Client: The target is a secretion system C-terminal sorting domain-containing protein from a Psychroflexus species: MTQVDVSTTLSNTTITSNAVGAIYQWLDCNNGNSDIAGETNNTYTATTNGSYAVRVTQNGCTGTSDCVEISTLGLTTNSFSNEIKIYPNPTNNSFEISFKNNQKELKINIYSSLGQLIKTRIFDNTDRILMNLNQPSGIYFVECINDKGNKSISKLIKK

The starting minibinder is: SDENEARRRRLAEAMARNYREAADLHEKIMRALMDDDDEEAIKAFAQQLRIYRQNRRRQRRYQELLEEA

In silico complex, binder last:
Amino acid sequence: MTQVDVSTTLSNTTITSNAVGAIYQWLDCNNGNSDIAGETNNTYTATTNGSYAVRVTQNGCTGTSDCVEISTLGLTTNSFSNEIKIYPNPTNNSFEISFKNNQKELKINIYSSLGQLIKTRIFDNTDRILMNLNQPSGIYFVECINDKGNKSISKLIKK
Amino acid sequence: SDENEARRRRLAEAMARNYREAADLHEKIMRALMDDDDEEAIKAFAQQLRIYRQNRRRQRRYQELLEEA
């Protein structure tokens, strides 16, 4: 079997097939690798978070890429993100995360600027959370995930 | 087996590429923070998280293949 280049490159929410001059078909890995209708360019820009692959055909040979996860859509501009407040920021240690509406289930992850998970907490039926950050002064990222899978990431400065 | 070893080698190579990309993303995060561009810092950080999560899955698969060898 002749090898087809099935490698891809991800930039932000756009996935690019590295095969040159091939026939492309983008696939939805979360729907049985079904064809995404009309997506036959060498790039695919996701409009929803999910997992995607590309089927590449060249010189009679066909191969399929690994699935690529897109999870960054809407992190700073979605309605969930716009309704979250973190105060005080900067914080000396304690801070509050407040939401415009009650959240049925909420997962909070706090990361260092290097991506190390510092703390994770799950809350039910609340619109307000009080947390502490007993960590060195610096910049941290707070990820909030609701029961619908909507995500928000905010910068938190620890004094 | 030779095929098991080849699969493990490909996983290790993919993980190494991702760690190099994560280092580049960290530099991008720090530059964005210095420029007070929180949106770009958050986007780059989210991409770094995706890469770390993908490598965590690859590391688990690598360990499974070792146990099968």
């Amino acid at each position: 079997m002749t090898q087809v280049d099935v490698s891809t490159t991800l930039s932000n929410t756009t996935i690019t097939s590295n095969a040159v001059g091939a026939i492309y078909q983008w696939l939805d890995c979360n729907n049985g690798n079904s064809d995404i209708a009309g997506e036959t360019n060498n790039t695919y820009t996701a409009t929803t978070n999910g997992s995607y692959a590309v089927r590449v055909t060249q010189n009679g040979c066909t191969g399929t890429s690994d699935c690529v996860e897109i999870s960054t859509l809407g992190l700073t501009t979605n309605s969930f993100s716009n309704e979250i407040k973190i105060y005080p920021n900067p914080t000396n240690n304690s801070f509050e995360i407040s939401f415009k509406n009650n959240q049925k289930e909420l997962k909070i992850n706090i990361y260092s600027s290097l991506g190390q998970l510092i703390k994770t907490r799950i809350f039910d039926n609340t619109d307000r959370i009080l947390m502490n950050l007993n960590q060195p002064s610096g910049i941290y990222f707070v990820e909030c995930i609701n029961d619908k899978g909507n995500k928000s990431i905010s910068k938190l400065i620890k004094k | 087996s030779d095929e098991n070893e080849a699969r493990r080698r490909r996983l290790a190579e993919a993980m190494a590429r991702n760690y190099r990309e994560a280092a580049d993303l960290h530099e991008k995060i720090m530059r964005a923070l210095m420029d007070d561009d929180d949106e770009e810092a958050i986007k780059a950080f989210a991409q770094q998280l995706r890469i770390y999560r993908q490598n965590r899955r690859r590391q688990r698969r690598y360990q499974e293949l070792l146990e099968e060898a």

Where does it sit?

Consultant: Two binder helices meet a site made of strands and loops. Binder I29, L33, I42, F45 and L49 cover a hydrophobic patch of target Y111, I139, F141 and I153, with salt bridges nearby. Every structure here is computed, and every binding outcome is a prediction, not a measurement.

Client: The first step is A14Q+L33V+R50Q+R53K. A14 is free, L33 touches target I139, R50 target L10, and R53 target Y111 and E143, near K151. Does this hurt binding?

Consultant: No, it is predicted to help, and becomes the reference. V33 keeps target I139, Q50 hydrogen-bonds to target S71, and binder H26 gains a bond to target S113's backbone. These bonds may outweigh arginine 53's lost contacts.

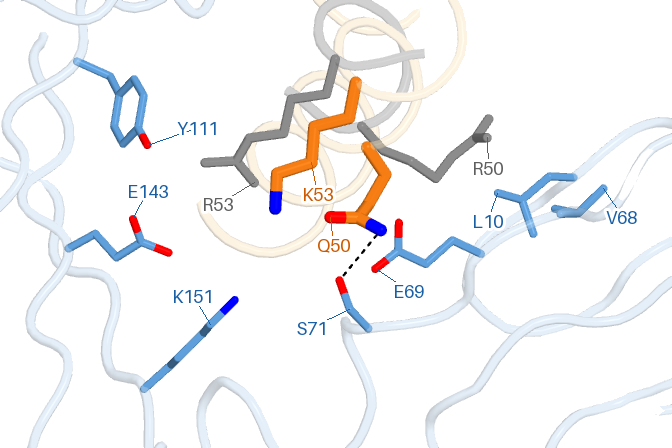
R50Q+R53K near target S71, Y111 and E143, with old side chains gray, new ones orange and target residues blue. Throughout, dashed lines are the polar contacts of just the one model drawn; the description keeps to bonds found in a majority of the models.

Client: Next is E3Q+I42V+R58S. E3 is free, I42 contacts target T76, F141 and I153, and R58 pairs with target D66. Does this bind more tightly?

Consultant: Yes, by prediction, so it is the new reference. V42 adds target S154, while binder R10 and Q14 engage target D5 and T8. Those gains may offset the lost D66 pairing; no substitution can be credited alone.

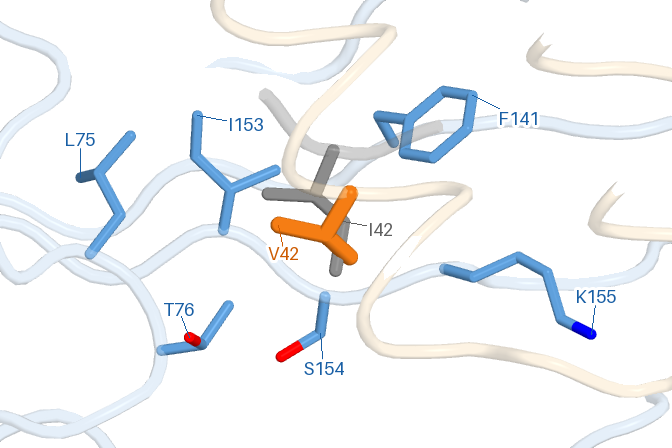
I42V beside target T76, F141, I153 and S154.

Client: Is I29E+F45A+R57K worth pursuing? I29 touches target F141, F45 spans target Y111, G115, F141 and I153, and R57 grazes target C67 and E69.

Consultant: No, predicted binding is far worse. The binder shifts, A45 hardly reaches the patch, and E29 turns to target K155. A salt bridge probably cannot replace so much hydrophobic packing.

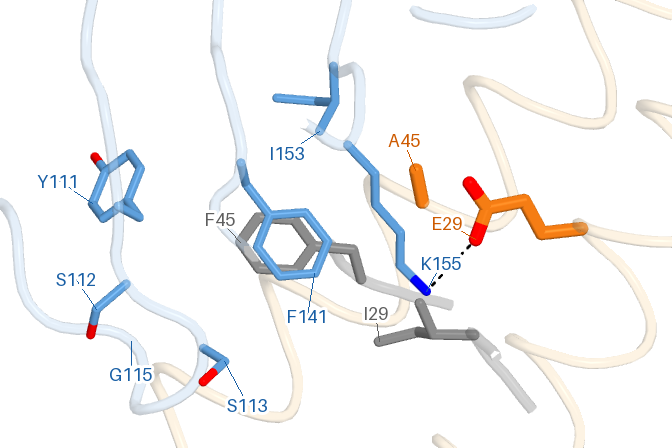
F45A+I29E near target Y111, F141 and K155.

Client: V42S+F45I changes two residues covering target F141 and I153. Does it hurt?

Consultant: Yes, severely in the prediction, which finds no reliable placement. Polar serine and a smaller, branched isoleucine likely leave the patch poorly covered.

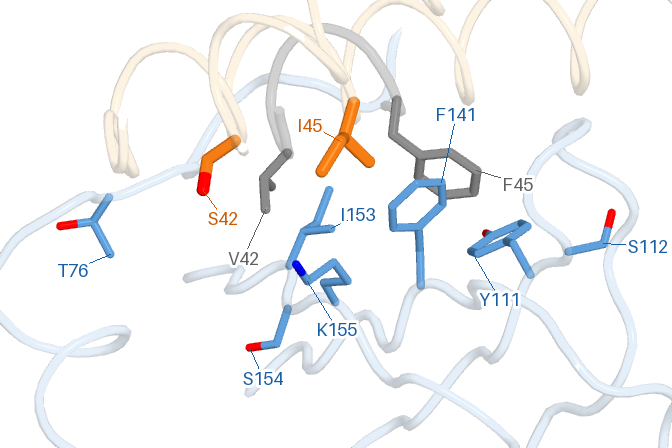
F45I+V42S beside target F141 and I153.

Client: In H26A+E39A+A46L, H26 bonds to target S113, E39 bonds to target T76, and A46 grazes target L75 and I153. Is binding tighter?

Consultant: No, the model makes it much weaker. L46 packs against target L75 and I153, but both hydrogen bonds vanish, plausibly costing more than leucine adds.

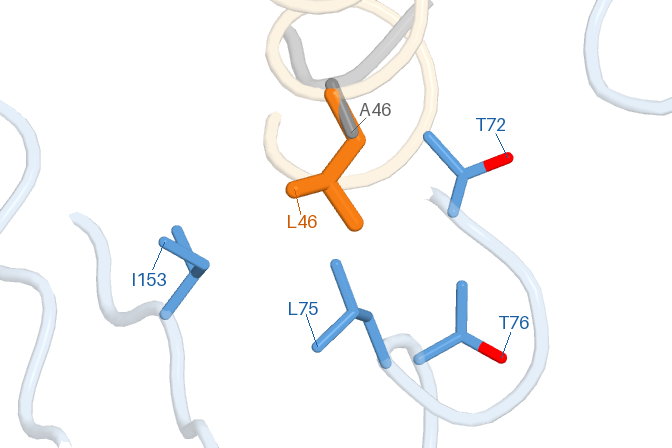
A46L near target L75 and I153.

Client: What about Q14N+I29F+E39P+Q48D? The old residues contact target T8, F141, T76 and L114, respectively. Is it worth pursuing?

Consultant: No, expected binding falls sharply, and the complex is too uncertain to read. Phenylalanine might crowd the patch, or proline disturb the helix.

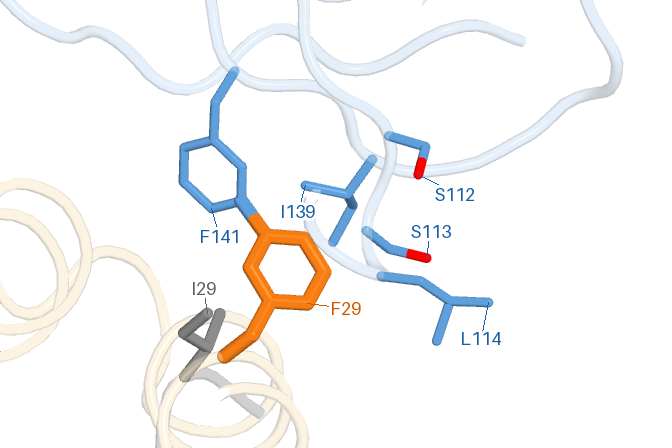
I29F near target I139 and F141.

Client: In R7L+E21V, R7 is free and E21 only brushes target S11. Does that hurt?

Consultant: No, predicted binding is essentially unchanged, and the reference stays. Neither new side chain holds the target, suggesting both positions are peripheral.

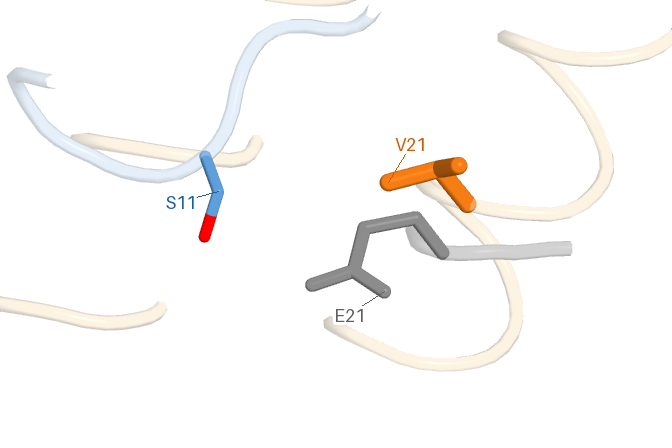
E21V near target S11.

Client: H26T+D38Y+V42I changes residues that meet target S113, K155 and the hydrophobic patch, respectively. Does it bind more tightly?

Consultant: No, far less tightly by prediction, with no trustworthy pose. Isoleucine 42 fits in earlier designs, so losing the histidine or the salt bridge is the likelier cause.

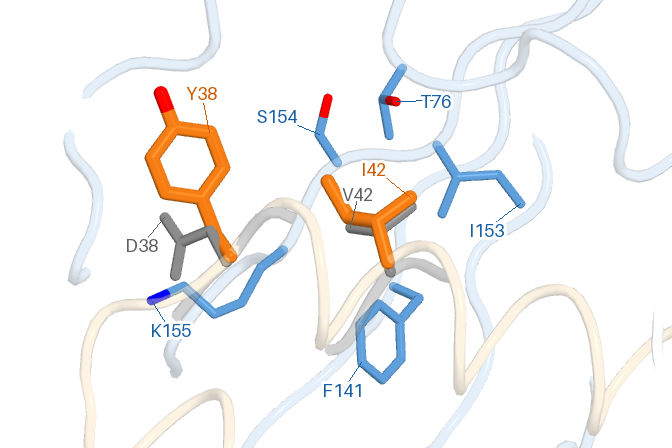
V42I+D38Y near target F141, I153 and K155.

Client: In V42E+Q50A, V42 sits on the patch, and Q50 bonds to the backbone of target N12 and S71. Is it worth pursuing?

Consultant: No, computed binding is much worse. E42 reaches target K155's backbone but puts charge against hydrophobic residues, probably at a cost. A50 also loses both bonds.

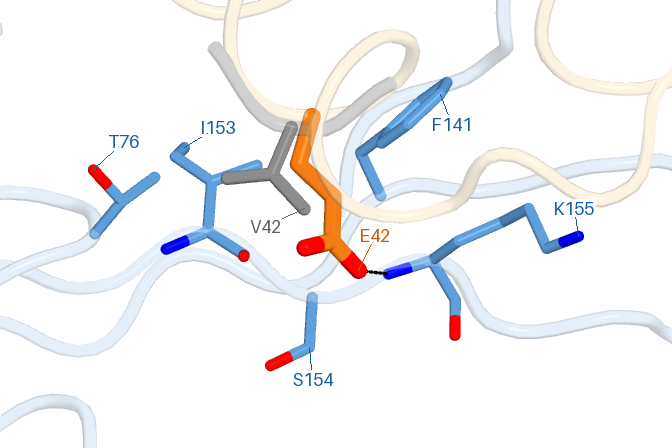
V42E beside target F141, I153 and K155.

Client: Does Q3E+V33L+F45K hurt? Binder Q3 is free, V33 touches target I139, and F45 spans the patch.

Consultant: Yes, the predicted loss is large. K45 retains only target F141. The other two substitutions restore starting residues, so losing the aromatic ring is the main suspect.

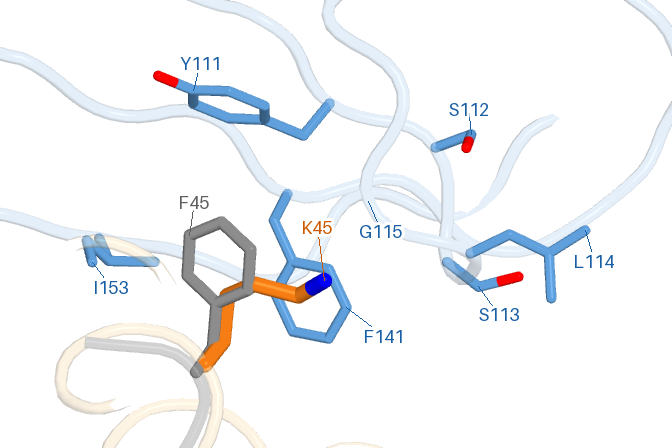
F45K near target Y111, G115, F141 and I153.

Client: In R10K+D38Q+V42A, R10 pairs with target D5, D38 with target K155, and V42 covers the patch. Is binding tighter?

Consultant: No, it is modelled as weaker. K10 keeps its salt bridge, Q38 cannot form one, and A42 touches only target I153. Alanine seems too small here.

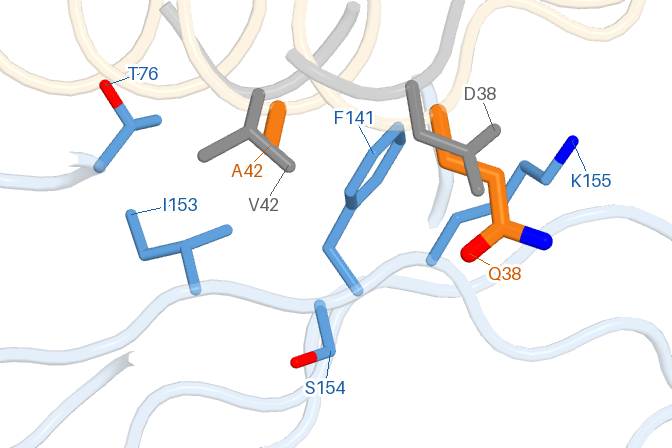
V42A+D38Q near target I153 and K155.

Client: Is R10A+L11F+V33E+E39I worth pursuing? The old residues meet target D5, D66 (only faintly), I139 and T76, respectively.

Consultant: No, it is expected to bind worse. E33 pairs with target K155, but A10, F11 and I39 hold nothing. The lost polar contacts, or charge beside target I139, could explain it.

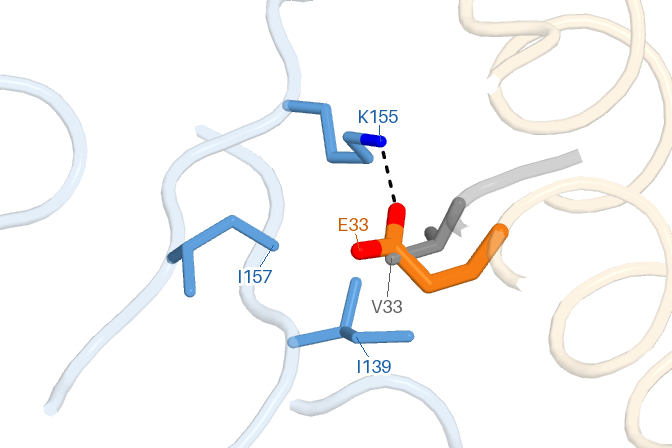
V33E near target I139 and K155.

Client: In Q47L+Q48E+Q54H+R57H, the glutamines touch target N12, L114 and V68, and R57 grazes target C67 and E69. Does it hurt?

Consultant: No, predicted binding holds level, so the reference stands. L47 and E48 keep their partners, while H54 and H57 bond to target T8 and C67. This edge appears to accept alternative contacts without rewarding them.

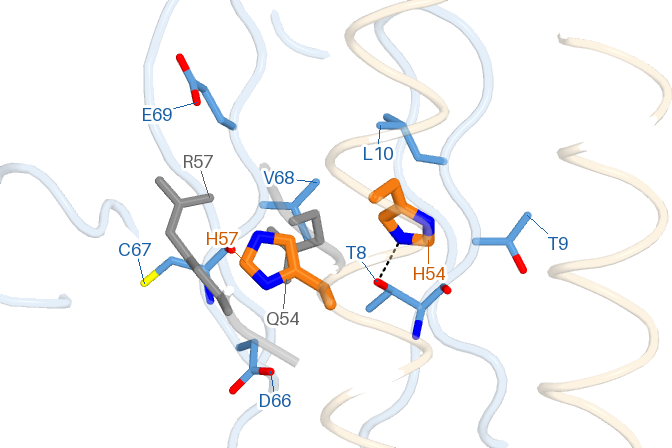
Q54H+R57H near target T8, C67 and V68.

Client: With A41V+Q54R, A41 skims target F141 and Q54 rests on target V68. Is binding tighter?

Consultant: No, it is predicted to be far weaker. V41 packs against target F141, R54 hardly engages, and binder R10 and Q14 lose bonds to the target. Added bulk may unsettle the fit, but the contacts leave the cause unclear.

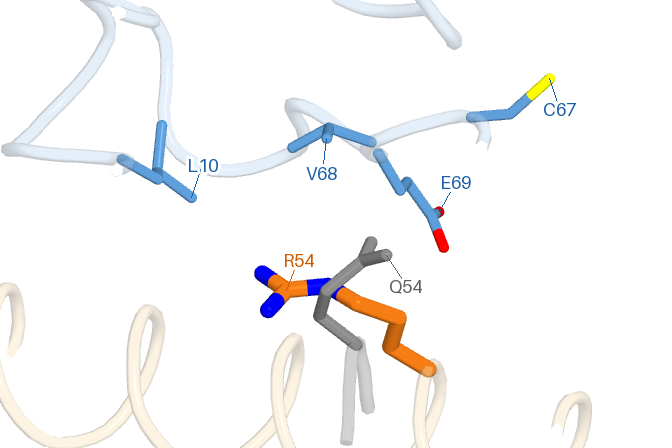
Q54R near target L10 and V68.

Client: Is Q3Y+R10S+H26M+V42Q worth pursuing? Binder Q3 is free, R10 pairs with target D5, H26 bonds to target S113, and V42 covers the patch.

Consultant: No, computed binding is worse. S10 loses the salt bridge and M26 keeps only target L114. Q42 bonds to target K155's backbone, but its amide may suit the patch poorly.

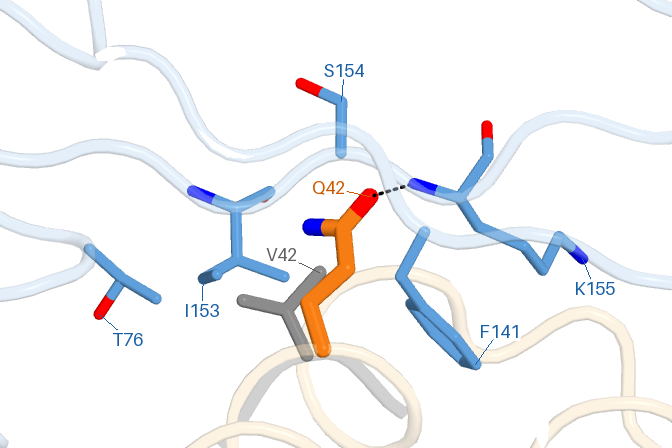
V42Q beside target F141, I153 and K155.

Client: R10L+E21L+Q50L+Y52A changes residues meeting target D5, S11 (faintly), S71 and G115, respectively. Does it hurt?

Consultant: No, the prediction is about the same, and the reference remains. L50 packs against target L10 and E69, while binder Q47 and Q48 gain bonds to the target backbone, perhaps compensating. Neither the D5 salt bridge nor tyrosine 52 looks essential.

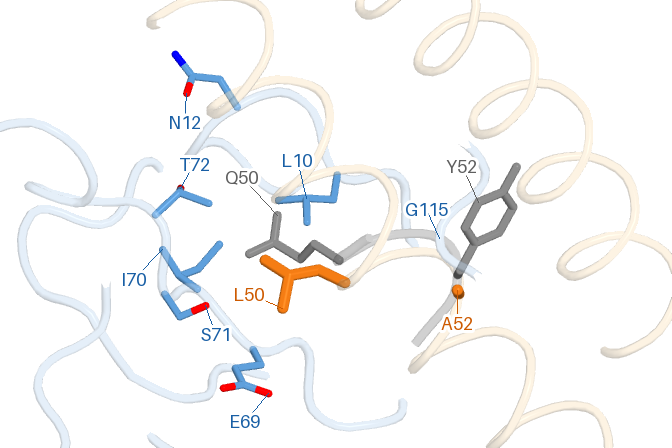
Q50L+Y52A near target L10, E69 and G115.

Client: In R7Q+Y52L, R7 is free and Y52 rests on target G115. Does this bind more tightly?

Consultant: Yes, in the prediction, making it the reference. Q7 stays free and L52 only skims target L114 and G115. Binder Q48 now bonds to target S113's backbone, and H26 to its side chain. The smaller leucine may let this loop settle better.

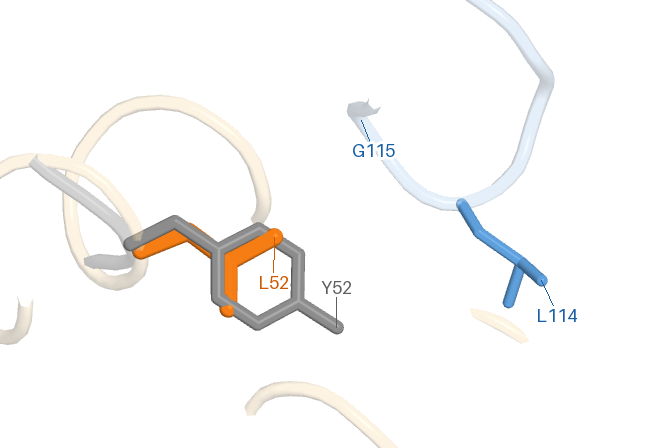
Y52L beside target L114 and G115.

Client: Is R17A+M34G+V42I+R56Q worth pursuing? R17 brushes target residues around T8, M34 and R56 are free, and V42 covers the patch.

Consultant: Not for binding, which is predicted to be unchanged, so the reference stays. I42 still contacts target F141 and I153, and the others touch nothing. Either branched hydrophobic residue apparently serves at 42.

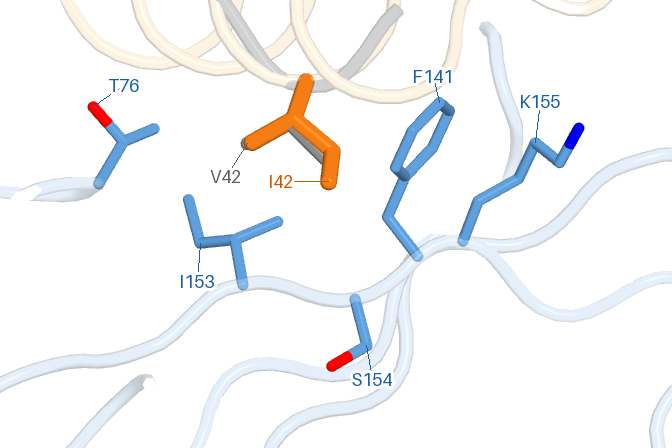
V42I beside target F141 and I153.

Client: In R10A+Q48T+L49W, R10 pairs with target D5, Q48 bonds to target S113, and L49 lies on target Y111. Does it hurt?

Consultant: Yes, modelled binding drops heavily. A10 and T48 lose their polar contacts, while W49 still meets target Y111. Tryptophan may be too bulky, though the lost bonds could also matter.

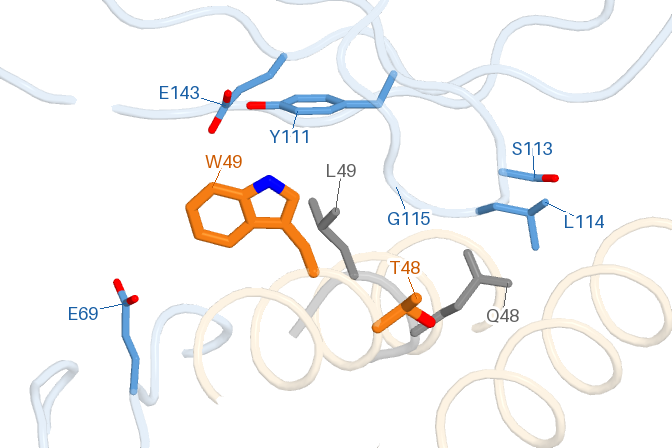
L49W+Q48T near target Y111, S113 and L114.

Client: Which design is best overall?

Consultant: The R7Q+Y52L reference, which also carries A14Q+L33V+R50Q+R53K and E3Q+I42V+R58S. It has a confidently modelled interface and far better predicted binding than the start: SDQNEAQRRRLAEQMARNYREAADLHEKIMRAVMDDDDEEAVKAFAQQLQILKQNRRSQRRYQELLEEA

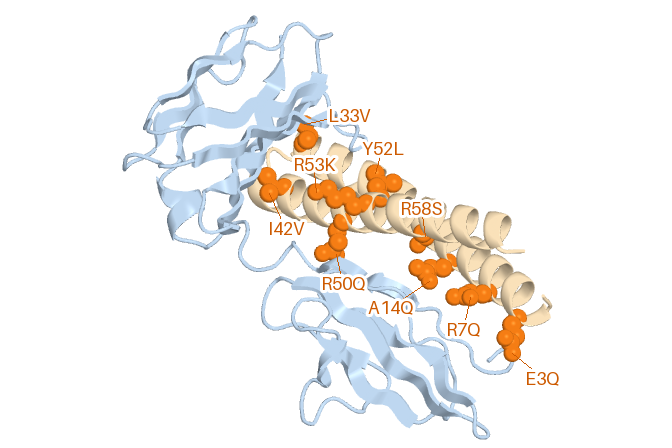
The final complex, with the target pale blue, the binder pale orange and side chains differing from the start as orange spheres.

Client: What does this target want from a binder?

Consultant: The predictions favor hydrophobic coverage of target Y111, I139, F141 and I153: binder phenylalanine at 45, valine or isoleucine at 42, and moderately sized aliphatic residues at 29, 33 and 49. Around that core, they favor binder H26 and Q48 bonding to target S113, E39 to target T76, and D38 pairing with target K155. Binder positions 7, 21, 47 and 57 look more tolerant.

Variants with charged, polar or tiny residues at 42 or 45, or without histidine at 26, all fare worse in the predictions. Extra bulk at 29, 41, 46 or 49 also warrants caution. Because substitutions always come in groups, these preferences remain inferences.